Researcher: The target is an SRPBCC domain-containing protein from Betaproteobacteria: MTPTFVPETFERVMGCTAAELLAWLPRALPDAQLQTDGAGQRNVATWPQGRMELSWQPLPPRRMALLEVPQLAVRFTYTDLGDAERYRIQKRFDLQTHRGGG

The starting binder is a nanobody: QVQLQESGGGLVQPGGSLRLSCAASGFTVRDHDMYWVRQAPEKGLEWVSTIEPGEGTTYYKDSVKGRFTVSRDNAKNTLYLQMNSLKPEDAAQYYCAAAIEEGYVTNLYRGQGTQVTVSS

Backbone model:
Amino acid sequence: MTPTFVPETFERVMGCTAAELLAWLPRALPDAQLQTDGAGQRNVATWPQGRMELSWQPLPPRRMALLEVPQLAVRFTYTDLGDAERYRIQKRFDLQTHRGGG
Amino acid sequence: QVQLQESGGGLVQPGGSLRLSCAASGFTVRDHDMYWVRQAPEKGLEWVSTIEPGEGTTYYKDSVKGRFTVSRDNAKNTLYLQMNSLKPEDAAQYYCAAAIEEGYVTNLYRGQGTQVTVSS
């Protein structure tokens, strides 16, 4: 479950590659204007009321039995979005990007 | 409350050594992936080292292999980074971080960091 309080800045580990994350953004952030940095290291999602920046760094893959699971450290930074807006955006993002059940 | 507090940074000469510490509370260090990451001025966050939960398999960024050693003291719930043969390019704010599964997300917690400065 997405935490009820979503801070303006926090970090996650996501089980994906950067390419997978970028591919998910349109469905995860469907109402936002998306702009990915030329270096492919961050994306800014913009709404009329504010914005969310995603920046990421690959981590070593996690080994689970016979599988290598990619790992990505992702930093979320919200600007000009209040508690309720951040929760609504983050909840959809988490539901559209998670790989396992909680 | 998850908390991480780094210490042990300072000023050293090239070739010198430092040992960083990260005191953790609110979770058990042995049970989580733990990381050292660093950030130099005007640069992005850079992964340095990982220690896995349980048996404690370790991984290192290529540029620090053989010079840095990550370890933990489970009795003190503390993570360490031994840094030997320090180079000017190692100068950065160093953070420890913990990956903690909370529902179907994995949050990454980090402390405020500790500064490592290497005189040129």
């Amino acid at each position: 479950m997405t935490p009820t309080f979503v801070p303006e800045t926090f970090e996650r580990v996501m089980g994906c590659t950067a390419a997978e994350l970028l591919a998910w953004l349109p469905r995860a952030l469907p109402d936002a204007q998306l702009q990915t940095d030329g270096a492919g290291q961050r994306n800014v999602a913009t709404w009329p009321q504010g914005r969310m920046e995603l920046s990421w760094q690959p981590l070593p893959p996690r080994r689970m039995a016979l599988l290598e699971v990619p790992q990505l450290a992702v930093r979320f930074t919200y600007t000009d979005l209040g508690d309720a807006e951040r929760y609504r955006i983050q909840k959809r993002f988490d539901l559209q990007t998670h790989r396992g059940g909680g | 409350q998850v908390q991480l507090q780094e210490s042990g940074g300072g000023l050293v000469q090239p070739g010198g050594s430092l040992r960083l510490s990260c005191a953790a509370s609110g979770f058990t260090v042995r049970d989580h992936d733990m990381y050292w990451v660093r950030q130099a001025p005007e640069k992005g966050l850079e992964w340095v080292s990982t220690i896995e939960p349980g048996e404690g398999t370790t991984y290192y960024k290529d540029s620090v292999k053989g010079r840095f050693t990550v370890s933990r003291d489970n009795a003190k719930n503390t993570l360490y980074l031994q840094m030997n043969s320090l180079k000017p390019e190692d100068a950065a704010q160093y953070y420890c971080a913990a990956a903690i599964e909370e529902g179907y997300v994995t949050n990454l917690y980090r402390g405020q960091g500790t500064q490592v400065t290497v005189s040129s």

Numbering each chain sequentially, how does it sit?

Modeller: Binder CDR3 residues T106 and L108 form backbone hydrogen bonds with target strand residues V13 and E11. Binder Y35 and W47 rest against target loop residue L59, while binder E101 and R110 make salt bridges with target R62 and E11. All structures and binding effects here are computed, not measured.

Researcher: Binder A99 grazes target V13. Would you expect A99→E to loosen the hold?

Modeller: Yes, the predicted hold loosens greatly. No reliable pose emerges, so perhaps these surroundings cannot accommodate a larger, charged side chain.

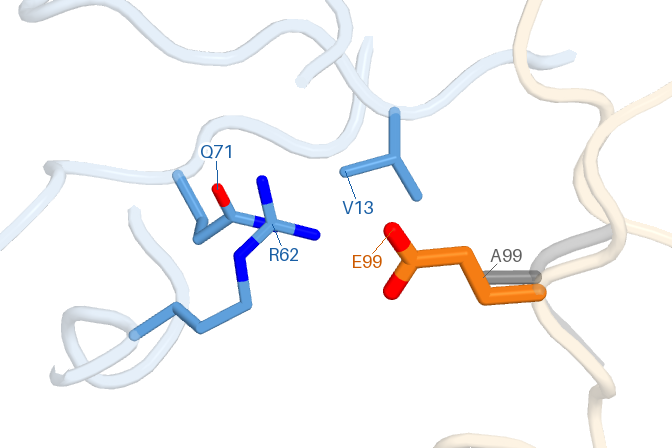
A99→E near target V13, R62 and Q71, with the old side chain gray, the new one orange and target residues blue. Here and below, any dashes link polar atoms that lie close in one sampled model; a bond that most other predictions lack is treated as absent in the text.

Researcher: Binder D33 skims target R62, and binder V105 meets target R12 and D94. What happens to affinity with D33→Y + V105→L?

Modeller: Predicted affinity rises, making this the best design so far. Leucine keeps valine's partners, tyrosine lies against target R62, and binder W47 gains target Q57. Aromatic packing on arginine may help, though neither mutation is isolated.

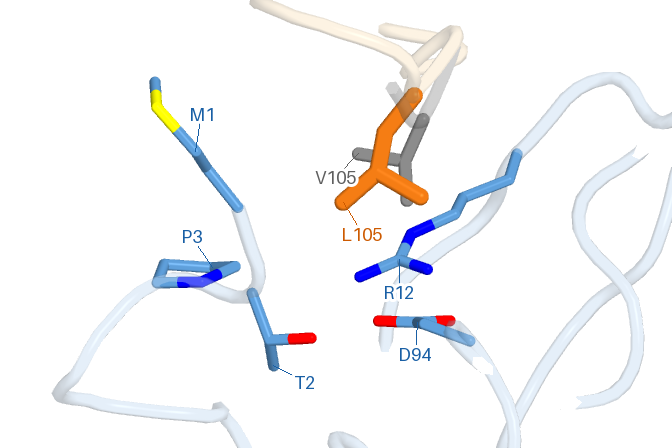
V105→L near target M1, R12 and D94.

Researcher: Binder E101 pairs with target R62, and binder T106 sits on target V13. What is your verdict on E101→S + T106→L?

Modeller: Very unfavourable; predicted binding drops, with no dependable pose. Removing a salt bridge without a replacement may contribute.

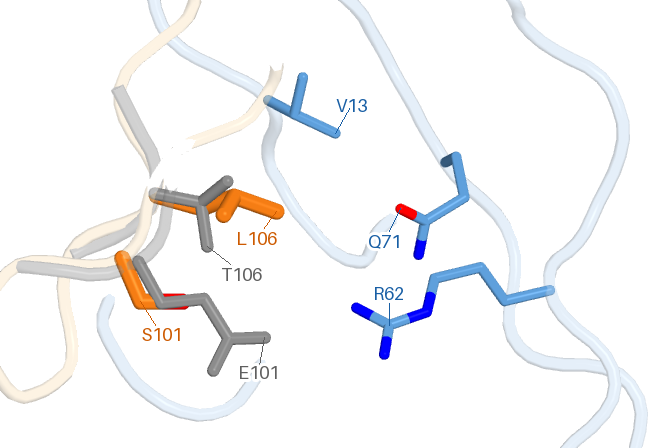
E101→S + T106→L near target V13, R62 and Q71.

Researcher: Binder Y35, in CDR1, covers target L59. Would Y35→K weaken the grip?

Modeller: Yes, the modelled grip is far weaker and the placement uncertain. Charged lysine probably suits that hydrophobic patch poorly.

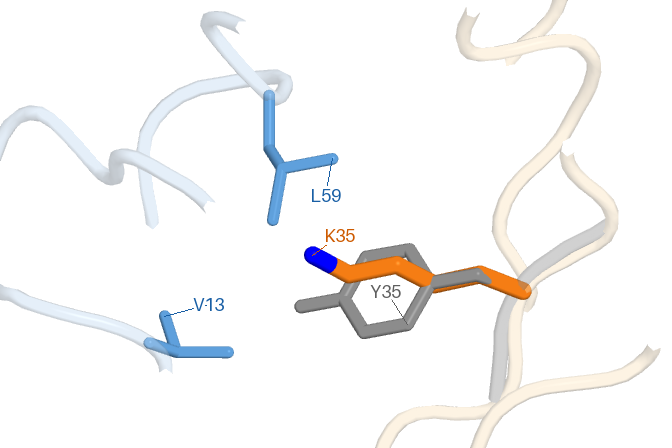
Y35→K laid onto the earlier design's pose, near target V13 and L59.

Researcher: Binder A99 only brushes target V13. How does affinity respond to A99→V?

Modeller: Computed affinity falls steeply. Valine packs against target V13, but binder W47 loses target Q57. The branched side chain may disturb how the binder seats.

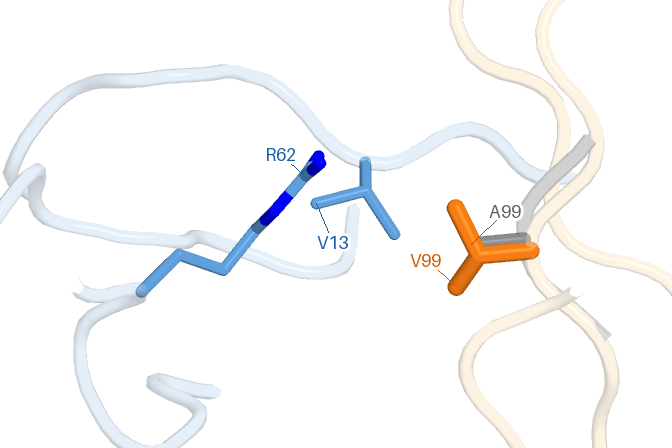
A99→V near target V13 and R62.

Researcher: Binder Y104, in CDR3, leans on target M1 and H98. How do you judge Y104→L?

Modeller: Favourable; predicted binding goes up, and the mutation is kept. Leucine hardly reaches those two residues, so the contacts do not explain the gain.

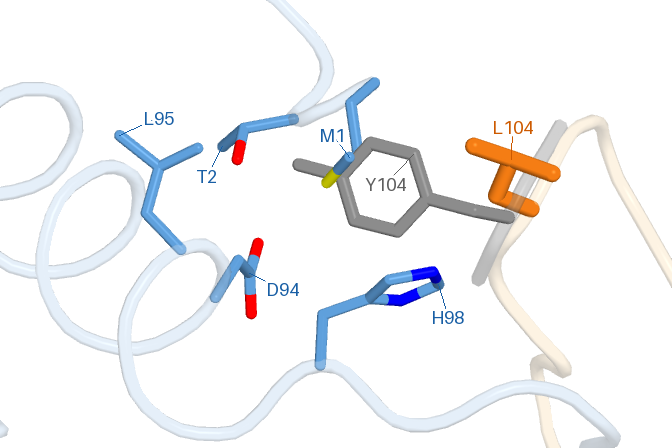
Y104→L near target M1, D94 and H98.

Researcher: Binder T106 bonds to the backbone of target V13 and touches target G102. Would T106→R loosen the hold?

Modeller: Yes, severely in the prediction, leaving no trustworthy pose. Extra positive charge near target R62 may be poorly balanced in this variant.

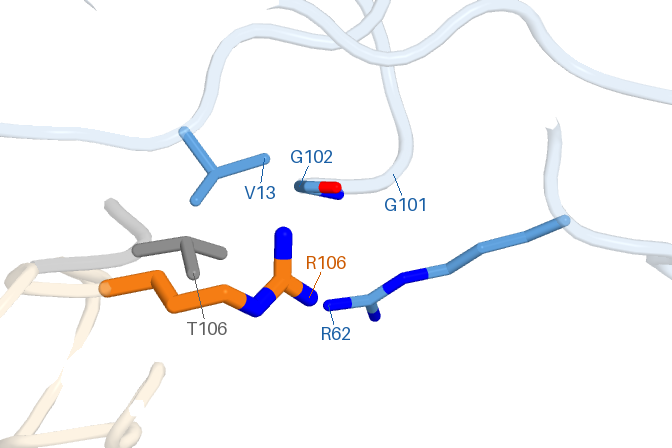
T106→R laid onto the earlier design's pose, near target V13, R62 and G102.

Researcher: Binder Y33 and Y35 rest on target R62 and L59, respectively. What does Y33→K + Y35→F do to affinity?

Modeller: Expected affinity falls sharply, and the pose is unresolved. Lysine may repel target R62, but its effect cannot be separated from losing the hydroxyl of binder Y35.

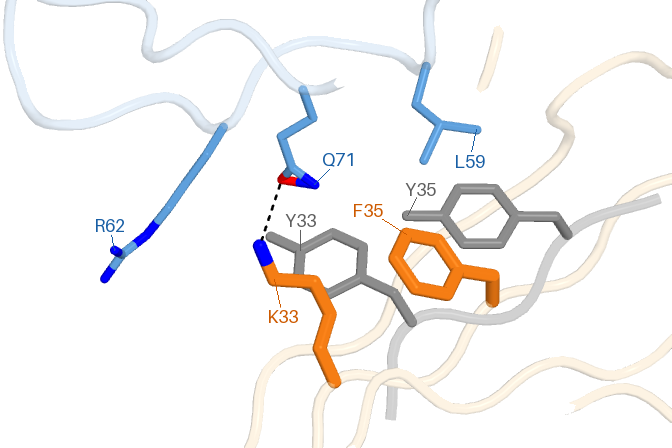
Y33→K + Y35→F near target L59, R62 and Q71.

Researcher: Binder L105 contacts target M1 and R12, while binder N107 grazes target E11 and R12. Your verdict on L105→V + N107→I?

Modeller: Unfavourable; modelled binding goes down. Both new side chains meet target R12, but the shorter valine misses target M1, which may contribute.

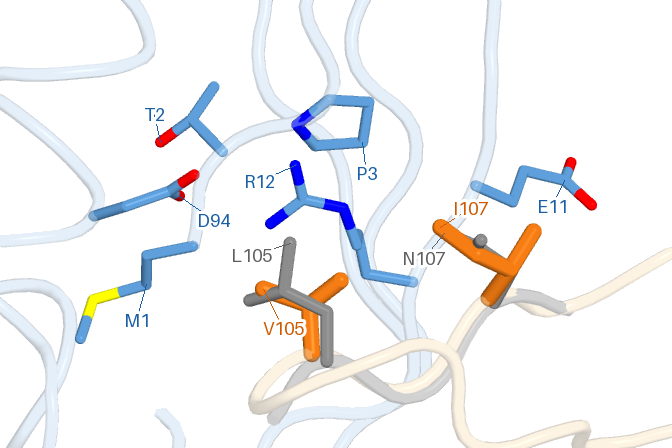
L105→V + N107→I near target M1, E11 and R12.

Researcher: Binder Y33 lies against target R62, while binder T57, in CDR2, has no lasting target contact. Would Y33→D + T57→K weaken the hold?

Modeller: Yes, it is predicted to weaken. Neither new residue steadily engages the target, so losing the aromatic packing is a plausible cause.

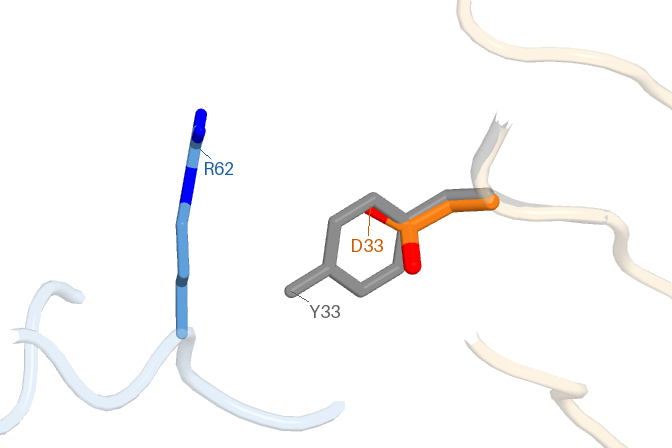
Y33→D near target R62.

Researcher: Binder A99 skims target V13 and R62, and binder T106 contacts target V13 and G102. What happens to affinity with A99→E + T106→R?

Modeller: Predicted affinity rises, and this becomes the best design so far. Binder E99 packs against target V13 and takes over the salt bridge to target R62 from binder E101. Binder R106 keeps the backbone pairing and hydrogen-bonds to target Q71, while binder Y35 gains a hydrogen bond to target R62.

Each mutation alone is strongly disfavoured, although A99→E is judged in an earlier design. The glutamate probably offsets the charge of the new arginine, which sits close to target R62.

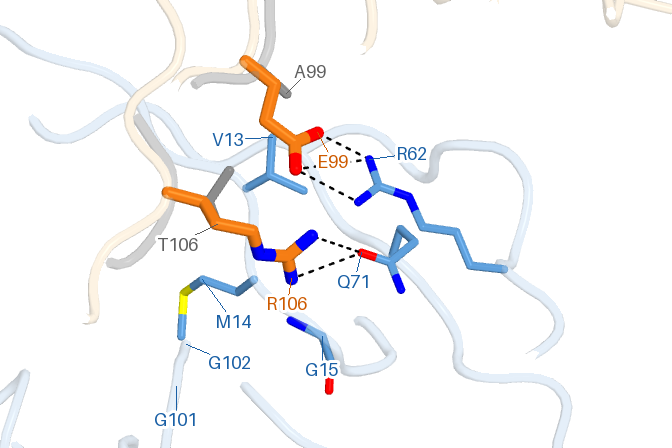
A99→E + T106→R near target V13, R62 and Q71.

Researcher: Binder L105 touches target R12, and binder R106 bonds to target V13 and Q71. How do you rate L105→P + R106→T?

Modeller: Strongly unfavourable for predicted binding. The pose shifts: proline meets target M14, threonine keeps only the backbone bond, and binder Q39 bonds to target R75. Proline may distort the loop, and binder E99 loses its apparent partner.

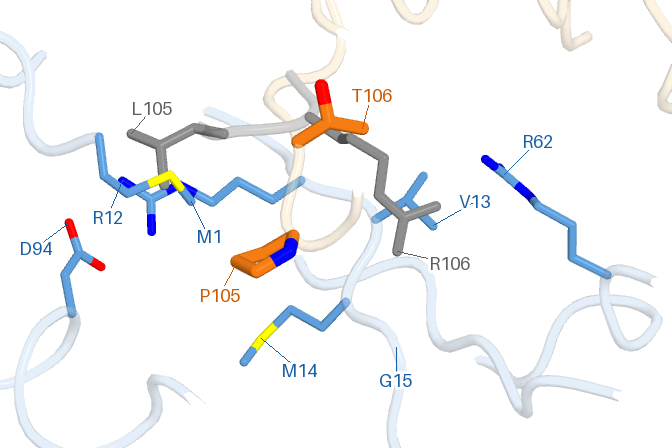
L105→P + R106→T near target R12, V13, M14 and R62.

Researcher: Binder Y33 rests on target R62, and binder N107 brushes target E11 and R12. Would Y33→N + N107→D loosen the grip?

Modeller: Yes, the computed grip is much looser. Aspartate gains a salt bridge with target R12, but asparagine scarcely reaches target R62, and binder Y35 loses its hydrogen bond there. Those losses seem to outweigh the new bridge.

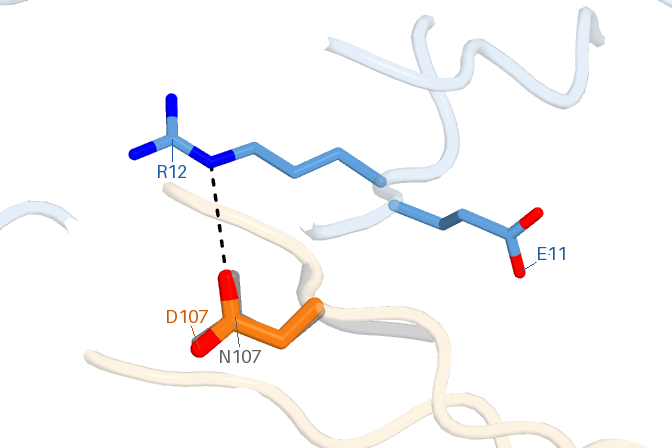
N107→D near target E11 and R12.

Researcher: Binder L105 sits against target R12. Where does affinity go with L105→Y?

Modeller: Predicted affinity holds about steady, so leucine stays. Tyrosine reaches target M1, T2, R12 and D94, but the wider contact apparently adds little.

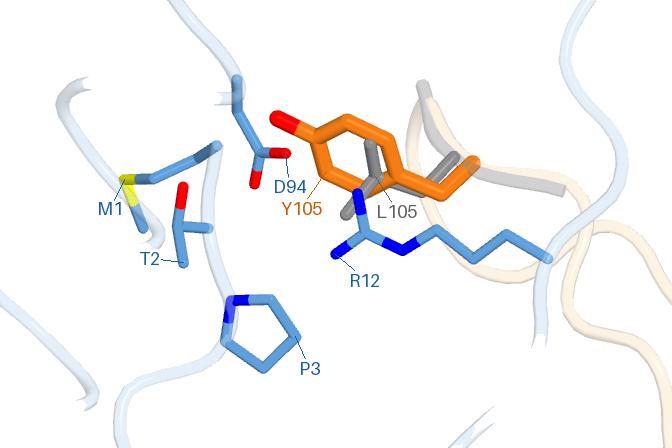
L105→Y near target M1, T2, R12 and D94.

Researcher: Binder Y33 and Y35 both engage target R62, and the latter also covers target L59. Your verdict on Y33→E + Y35→R?

Modeller: Unfavourable; modelled binding goes far down. Glutamate forms a salt bridge with target R62. The new arginine still touches target L59, but replaces a hydrogen bond to target R62 with likely repulsion.

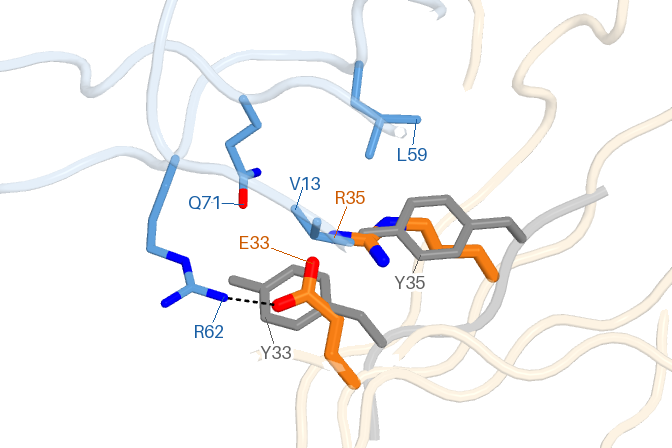
Y33→E + Y35→R near target L59 and R62.

Researcher: Binder Y33 and L105 lean on target R62 and R12, respectively. Would Y33→K + L105→I loosen the hold?

Modeller: Yes, the predicted hold loosens. Isoleucine retains target R12, but lysine finds no stable partner, and binder Y35 and E99 lose their bonds to target R62. The added positive charge may unsettle that network.

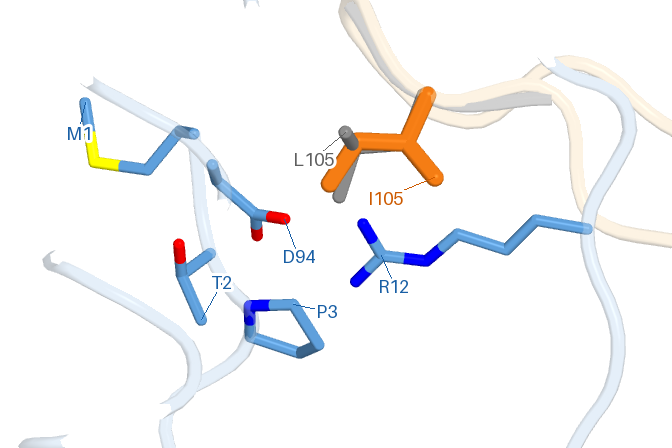
L105→I near target M1, R12 and D94.

Researcher: Which design is best overall?

Modeller: The one carrying D33→Y + A99→E + Y104→L + V105→L + T106→R, which has a confidently modelled interface and is predicted to bind far better than the start: QVQLQESGGGLVQPGGSLRLSCAASGFTVRDHYMYWVRQAPEKGLEWVSTIEPGEGTTYYKDSVKGRFTVSRDNAKNTLYLQMNSLKPEDAAQYYCAAEIEEGLLRNLYRGQGTQVTVSS

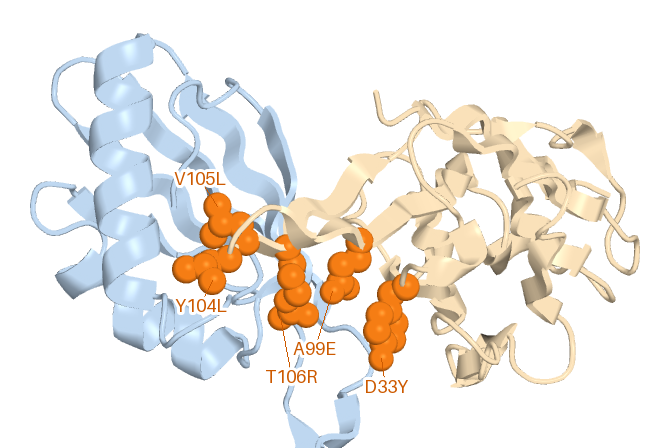
The final complex, with the target pale blue, the binder pale orange and side chains that differ from the start as orange spheres.

Researcher: What does this target want from a binder?

Modeller: The predictions favour backbone pairing from binder positions 106 and 108 to target V13 and E11, with binder R110 supplying a salt bridge to the latter. The binder's aromatic Y35 and W47 cover the target loop around L59.

Around target R62, they favour binder Y33 for packing, Y35 for a hydrogen bond and E99 for a salt bridge, provided binder R106 accompanies it and reaches target Q71. Leucine suits binder positions 104 and 105, with tyrosine about as good at 105.

They disfavour introducing binder E99 or R106 alone, valine at 99, and variants with positive charge at 33 or 35 or proline at 105. An extra contact or salt bridge is no assurance of better predicted binding, especially when the arrangement around target R62 suffers.